# Fitting a minibinder to copper resistance protein C

The surface this binder covers on copper resistance protein C from Escherichia coli runs from an edge of strand, across a short helix bearing a lysine and a phenylalanine, to a histidine-containing loop. The binder is a helical miniprotein of 88 residues. All structures and binding changes described here are computational predictions, not experimental observations.

Target sequence: HPELKSSVPQADSAVAAPEKIQLNFSENLTVKFSGAKLTMTGMKGMSSHSPMPVAAKVAPGADPKSMVIIPREPLPAGTYRVDWRAVSSDTHPITGNYTFTVK

Starting binder: SRAERVRRIYERNRERIIAEIAREARAEGITNEETVREVATATAEDFLESIVAALEQGADEEEAREYFSGNPMLKRLFLMFLRLFRNQ

A model of the two together, with the target as the first chain:
């Protein structure tokens, strides 16, 4: 089963706004059916707000075990959630999620 | 709004979109029909969510096309969807 091995930014980290988000998996991905989405879940200095989808391109990374999320616009300071789905050869899809913060 | 029109056209054609993805999943070697359905449904939802998010943030058609350039299945769905959009 594919597993998320690492990401940049890392889960639960606080970083300067990245130009891209990289997800590295344990197995080669079937690009056609694998994907990810980015949601802004909170803004600096506020109580909770409704999650807001972030427009982004999802593409294969340089390694066949990786994919990248490239936001359309620079990410404002806030909290973000990545939801991903990994499909490798003939196996059931595996899903997961994690968060990071943009300072 | 363009997002509302996109959602309407998607809903009218949802079965066709899912069937197209399911056919590709079988062509890629997925043999379990439950898995085919799961993959096809999830990919169709990714497609809709991506195009709606782009439009709600002000993307034009060319920018939306670029969002799918990294995924051959989504790119194919986008091209099919443009034909539907222009005819409806």
């Amino acid at each position: 089963h594919p597993e998320l091995k690492s990401s940049v930014p890392q889960a639960d980290s606080a970083v300067a706004a990245p130009e891209k988000i990289q997800l590295n998996f344990s197995e080669n991905l079937t690009v056609k059916f694998s994907g990810a989405k980015l949601t802004m879940t909170g803004m600096k200095g506020m109580s909770s707000h409704s999650p807001m989808p972030v427009a982004a391109k999802v593409a294969p990374g340089a390694d066949p075990k990786s994919m990248v999320i490239i936001p359309r616009e620079p990410l404002p300071a806030g909290t973000y959630r990545v939801d991903w789905r990994a499909v490798s050869s003939d196996t059931h899809p595996i899903t997961g999620n994690y968060t990071f913060t943009v300072k | 709004s363009r997002a509302e029109r996109v959602r309407r056209i998607y809903e009218r054609n949802r079965e066709r979109i899912i069937a197209e993805i399911a056919r590709e999943a079988r062509a890629e070697g997925i043999t379990n029909e439950e898995t085919v359905r799961e993959v096809a449904t999830a990919t169709a939802e990714d497609f809709l969510e991506s195009i709606v998010a782009a439009l709600e943030q002000g993307a034009d058609e060319e920018e939306a096309r670029e969002y799918f350039s990294g995924n051959p299945m989504l790119k194919r769905l986008f091209l099919m969807f443009l034909r539907l959009f222009r005819n409806q």

At the outset, binder I21, A25, I30, V39 and M73 surround target F33, while binder E24 and E28 pair with target K32. Further salt bridges join binder D46, E63 and E66 to target R85, R72 and K57, respectively. Every change is made to the binder, beginning with this design as the current lead.

## Trial 1: A54L and G70W

A54, in helix 2, grazes target A55, and the loop residue G70 lies lightly against target V31 and K57 through P60. With A54L and G70W built in, the target is predicted to find the binder a looser partner.

W70 covers that patch and hydrogen-bonds to the target V58 backbone, while L54 only brushes target R72. However, binder Q57 loses its bonds to the target backbone and E66 its salt bridge. The added bulk may unseat these neighbours, and both changes are dropped.

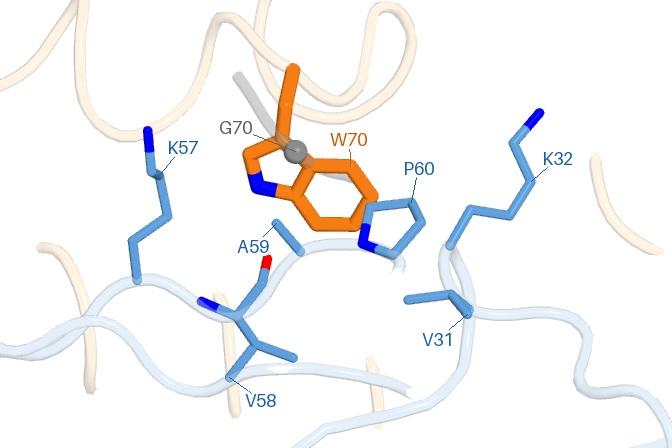
G70W beside target V31, K32 and K57 through P60, with the old side chain gray, the new one orange and target residues blue. Here and below, any dashes link polar atoms that lie close in one sampled model; some don't hold up in repeat predictions, and the text doesn't count them.

## Trial 2: G29K and Q57A

G29 is a loop residue with no steady partner, whereas Q57, in helix 2, hydrogen-bonds to the backbone of target P53 and A55. Following G29K and Q57A, the binder is expected to hold the target less tightly.

A57 keeps only the main-chain bond to target R72, and K29 scarcely reaches target D90. Losing the glutamine amide is a plausible cause, though it is not tested alone. The current lead stands.

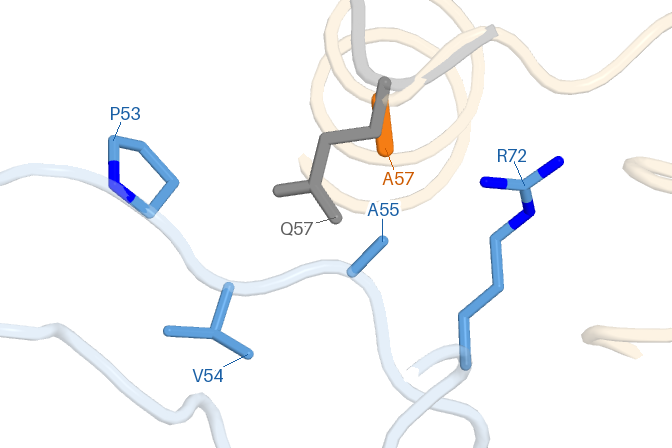
Q57A with target P53, V54, A55 and R72.

## Trial 3: E66V and N71D

E66, in helix 3, pairs with target K57, and N71, in the following loop, bonds to the backbone of target V31 and K32. The computed consequence of E66V and N71D for complex formation is a large loss.

Valine cannot form the salt bridge. D71 still lies against target K32, but aspartate lacks the amide that donates hydrogen bonds to backbone carbonyls. Removing both polar anchors probably accounts for the loss, and neither change is kept.

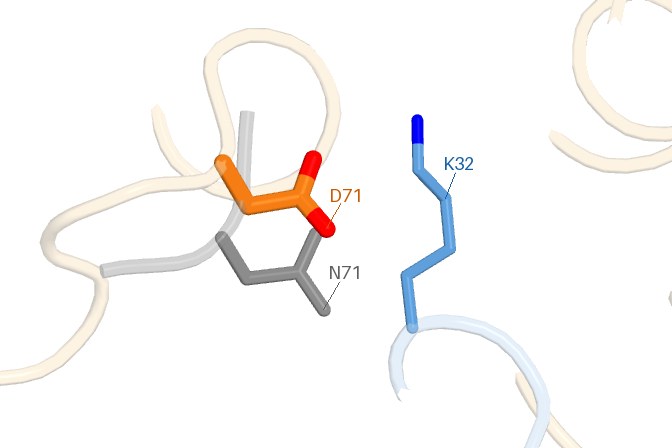
N71D beside target K32, with the old binder laid onto the new pose.

## Trial 4: A42L, S69F and N71E

A42, in helix 2, rests against target R85; S69, in helix 3, bonds to target K57; and N71 holds the target backbone. Given A42L, S69F and N71E, the target is predicted to find the binder an essentially unchanged partner.

L42 extends to target P93, E71 trades backbone bonds for a salt bridge with target K32, and F69 finds no steady contact. Gains and losses may cancel, so the starting design stays.

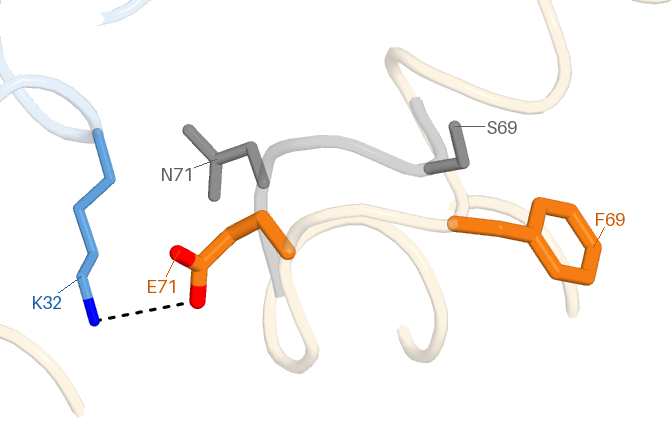
N71E and S69F with target K32, the old binder superimposed on the new pose.

## Trial 5: T35I, I51T and Y67L

In helix 2, T35 skims target T91, H92 and P93, and I51 has no steady target contact. Y67, in helix 3, leans on target A55 and bonds to target R72. After T35I, I51T and Y67L, modelled binding is tighter.

I35 settles against target T91 and H92, and L67 leaves target R72 to lie along A55, A56 and K57. T51 stays off the interface. Aliphatic side chains seem to fit these patches well, although the credit cannot be divided. All three changes enter the current lead.

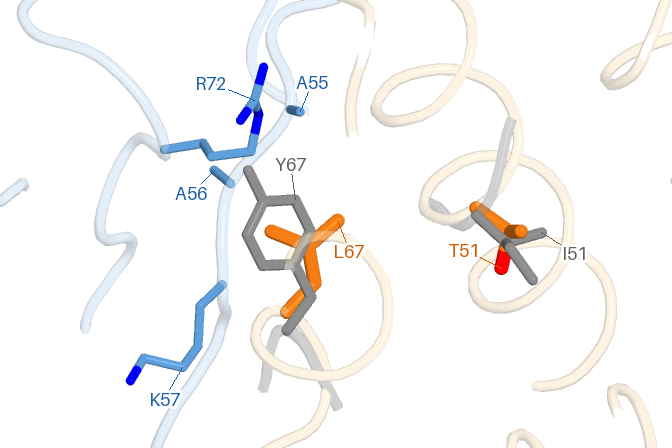
Y67L and I51T with target A55, A56, K57 and R72.

## Trial 6: E63W and M73W

E63, in helix 3, pairs with target R72, while M73, in helix 4, nestles against target K32 and F33. For E63W and M73W, the prediction is a large loss of binding.

The tryptophans touch the same partners, but the salt bridge to target R72 disappears, as does that between binder E24 and target K32. A rigid indole may crowd a site that accommodates flexible methionine, compounding the lost charge. Both are discarded.

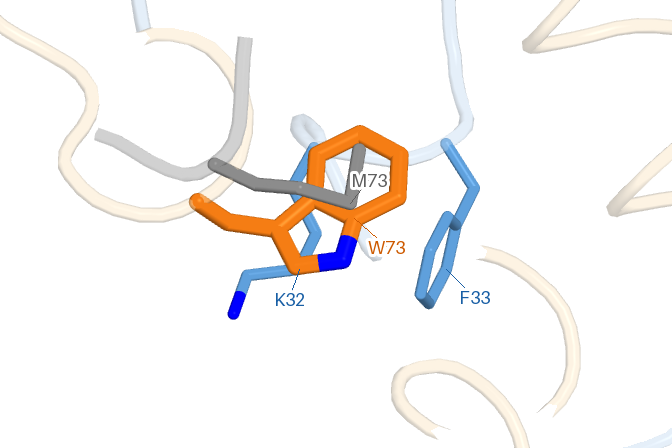
M73W against target K32 and F33.

## Trial 7: I35T, Q57E and A59V

I35 contacts target T91 and H92, Q57 bonds to the target A55 backbone, and the loop residue A59 meets target R72. Introducing I35T, Q57E and A59V is expected to give the target a looser partner.

E57 keeps the backbone bond and adds a salt bridge to target R72, which V59 still touches. T35, however, only skims the target loop. Reduced packing there may outweigh the new charge pair, and the current lead is retained.

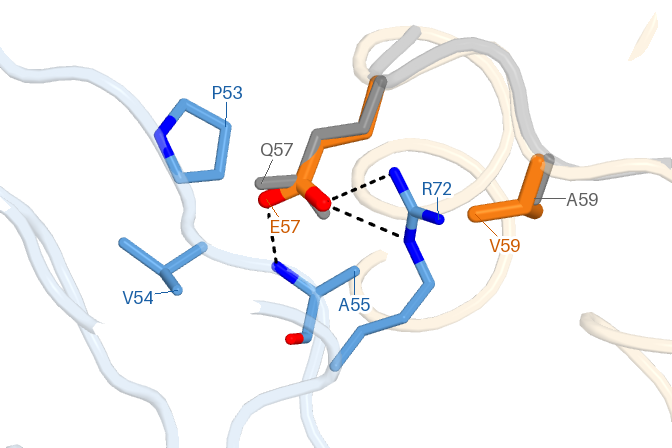
Q57E and A59V with target P53, V54, A55 and R72.

## Trial 8: Y10F and T43V

Y10, in helix 1, has no steady target contact, and T43, in helix 2, just reaches target K32, F33 and R85. Following Y10F and T43V, the binder is predicted to bind about as tightly as the current lead.

V43 replaces a hydroxyl with a methyl and closes against target F33, while F10 remains uninvolved. Lost packing elsewhere, including binder E24 against target K32, may offset this. Neither change is adopted here.

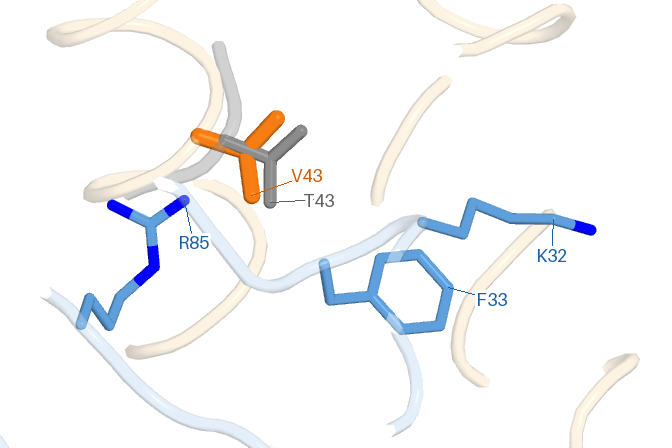
T43V with target K32, F33 and R85.

## Trial 9: T43W and L67V

T43 sits at the fringe of target F33, and L67 lies along target A55 through K57. The modelled effect of T43W and L67V on complex formation is a large loss.

W43 reaches target F33 and bonds to the target K32 backbone, but the shorter V67 hardly reaches the strand, and binder I35 leaves target H92. Too little reach at 67, too much bulk at 43, or both could be responsible. The pair is dropped.

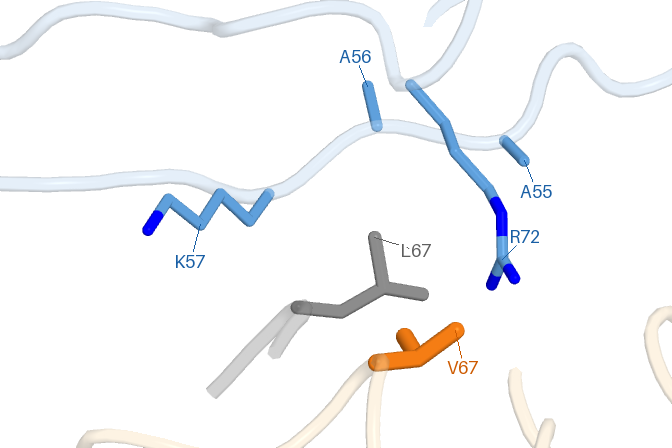
L67V with target A55, A56, K57 and R72.

## Trial 10: T43V and G58V

T43 again has only glancing contacts, and G58, in the loop after helix 2, grazes target R72. With T43V and G58V installed, the target is predicted to find the binder a tighter partner.

V43 meets the ring of target F33, and V58 gives target R72 a nonpolar surface to rest on. Since T43V made little difference alongside Y10F, G58V is the likelier contributor, though the valines may cooperate. Both join the current lead.

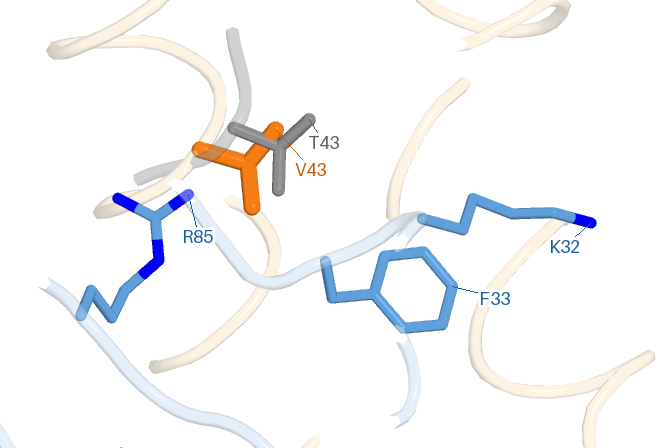
T43V beside target K32, F33 and R85.

## Trial 11: V39I and E66S

V39, in helix 2, touches target F33 and P93, and E66 pairs with target K57. After V39I and E66S, computed binding is about as tight as before.

I39 also reaches target V87, while S66 gives up the salt bridge. Extra packing and a new pairing of binder D46 with target K37 may compensate, or the lost bridge may matter little. The current lead stays.

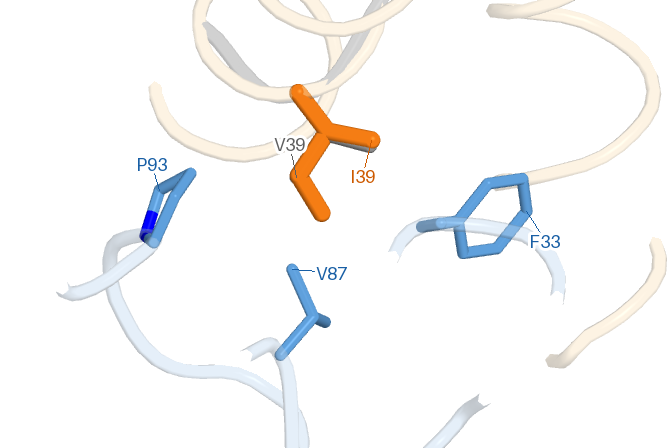
V39I among target F33, V87 and P93.

## Trial 12: I35T and M73A

I35 lies against target H92, and M73 against target K32 and F33. The expected consequence of I35T and M73A is a large loss of binding.

T35 shifts to target T91, A73 has no steady contact, and binder I21 also leaves target F33. Opening the hydrophobic enclosure around that ring is probably costly, though I35T may contribute. Neither is kept.

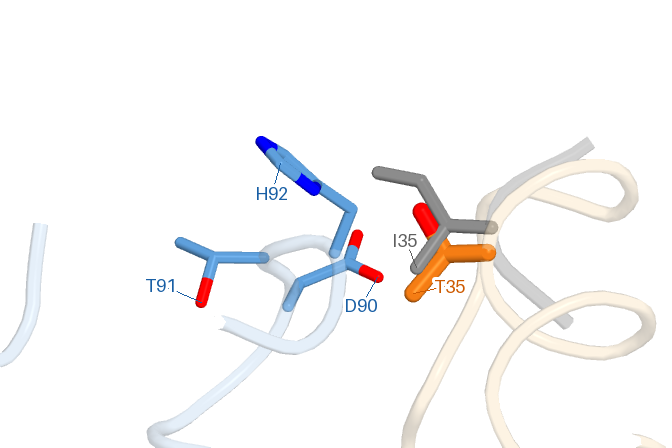
I35T with target D90, T91 and H92.

## Trial 13: E38T and V39I

E38, in helix 2, bonds to target H92 and shares target P93 with V39, which also touches target F33. If E38T and V39I are introduced, the target is predicted to have much the same partner.

T38 keeps the proline contact but loses the hydrogen bond, and I39 again adds target V87. This could be an even trade, or both differences could be minor. The changes are not carried forward.

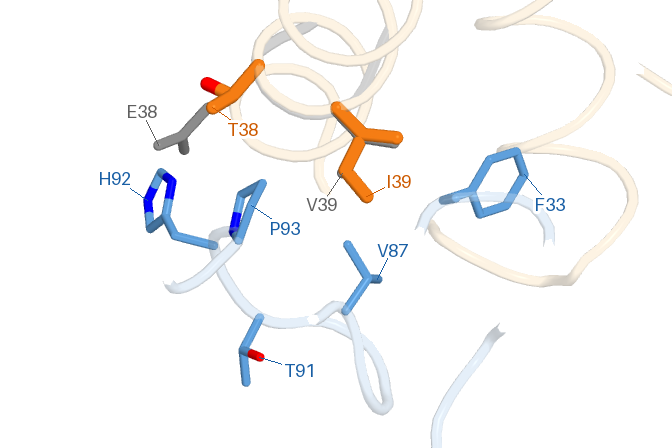
V39I and E38T with target F33, V87, T91, H92 and P93.

## Trial 14: E38Y and Q57W

E38 hydrogen-bonds to target H92, and Q57 to the backbone of target P53 and A55. Following E38Y and Q57W, the binder is modelled to bind less tightly.

Y38 lies against target H92 and P93, and W57 reaches target M52, but the side-chain hydrogen bonds are gone. Because trial 13 tolerates losing the bond at 38, position 57 is the stronger suspect, although tyrosine's bulk may also matter. The current lead stands.

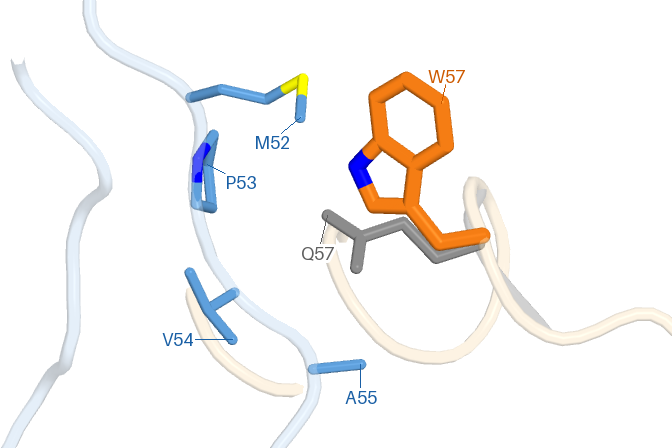
Q57W with target M52, P53, V54 and A55.

## Trial 15: E15D and A53V

E15, in helix 1, makes no steady target contact, and binder A53, in helix 2, only brushes target P53. The predicted result of E15D and A53V for complex formation is a gain.

Binder V53 now fits against target P53 and A55, and Q57 keeps its bonds to their backbone. With D15 still off the interface, valine filling a small nonpolar gap is the likeliest explanation. Both changes enter the current lead.

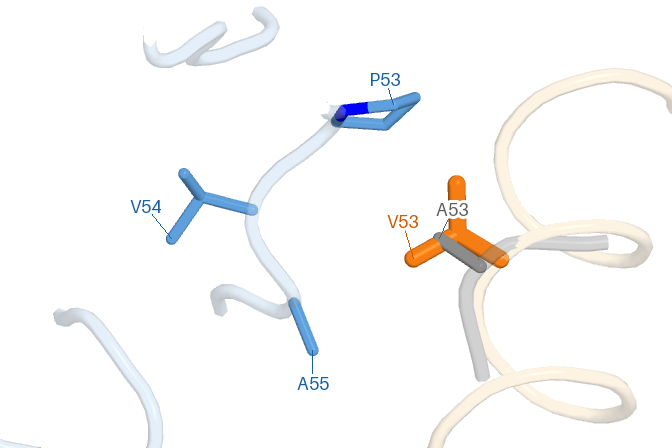
A53V against target P53, V54 and A55.

## Trial 16: I35R and G70Y

I35 now contacts target D90, T91 and H92, while G70 skims target K57 through P60. With I35R and G70Y, the target is expected to find the binder a looser partner.

R35 hydrogen-bonds to target H92, and Y70 covers target K57, A59 and P60. Meanwhile binder I30 leaves target F33, and binder T31 loses a bond to target D90. As in trial 1, larger side chains seem to buy local contact at the expense of the wider fit. Both are dropped.

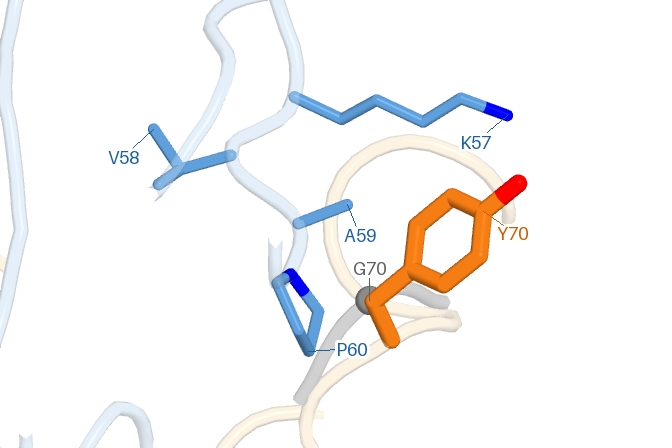
G70Y with target K57, V58, A59 and P60.

## The resulting design and what the target wants

The best design comes from trial 15 and carries E15D, T35I, T43V, I51T, A53V, G58V and Y67L. It is predicted to bind far better than the start, with a confidently modelled interface.

Final binder: SRAERVRRIYERNRDRIIAEIAREARAEGITNEEIVREVATAVAEDFLESTVVALEQVADEEEARELFSGNPMLKRLFLMFLRLFRNQ

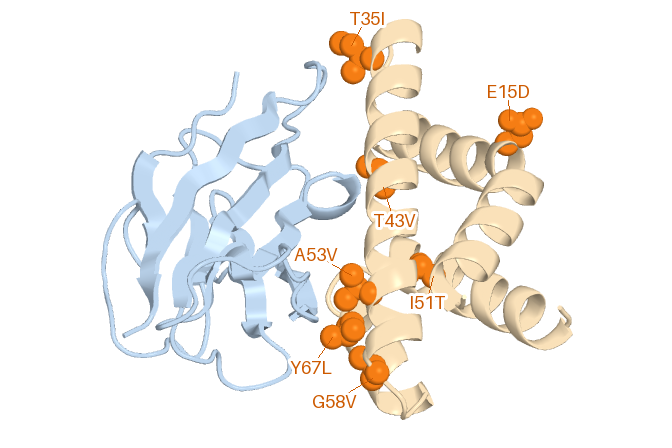
The final complex, with the target pale blue, the binder pale orange and side chains that differ from the start as orange spheres.

The predictions favor a hydrophobic enclosure for target F33, built from binder I21, A25, I30, V39, V43 and M73, with E24 and E28 pairing with target K32 alongside. Around this core they favor medium-sized aliphatic side chains: isoleucine at 35 against the target's H92 loop, valine at 53 against target P53 and A55, valine at 58 against target R72, and leucine at 67 along the strand.

They also favor keeping Q57 and N71 as polar partners for the target backbone, and acids at 46 and 63 opposite target R85 and R72. Binder positions 38 and 66 tolerate small polar residues, at least alongside V39I. The changes to avoid, each seen only in combination with others, are large aromatics at 43, 57, 63, 70 or 73, trimmed side chains at 57, 67 or 73, aspartate at 71, and polar residues at 35. Overall, predicted binding improves when modest side chains fill gaps and leave the core and most of its polar surroundings in place.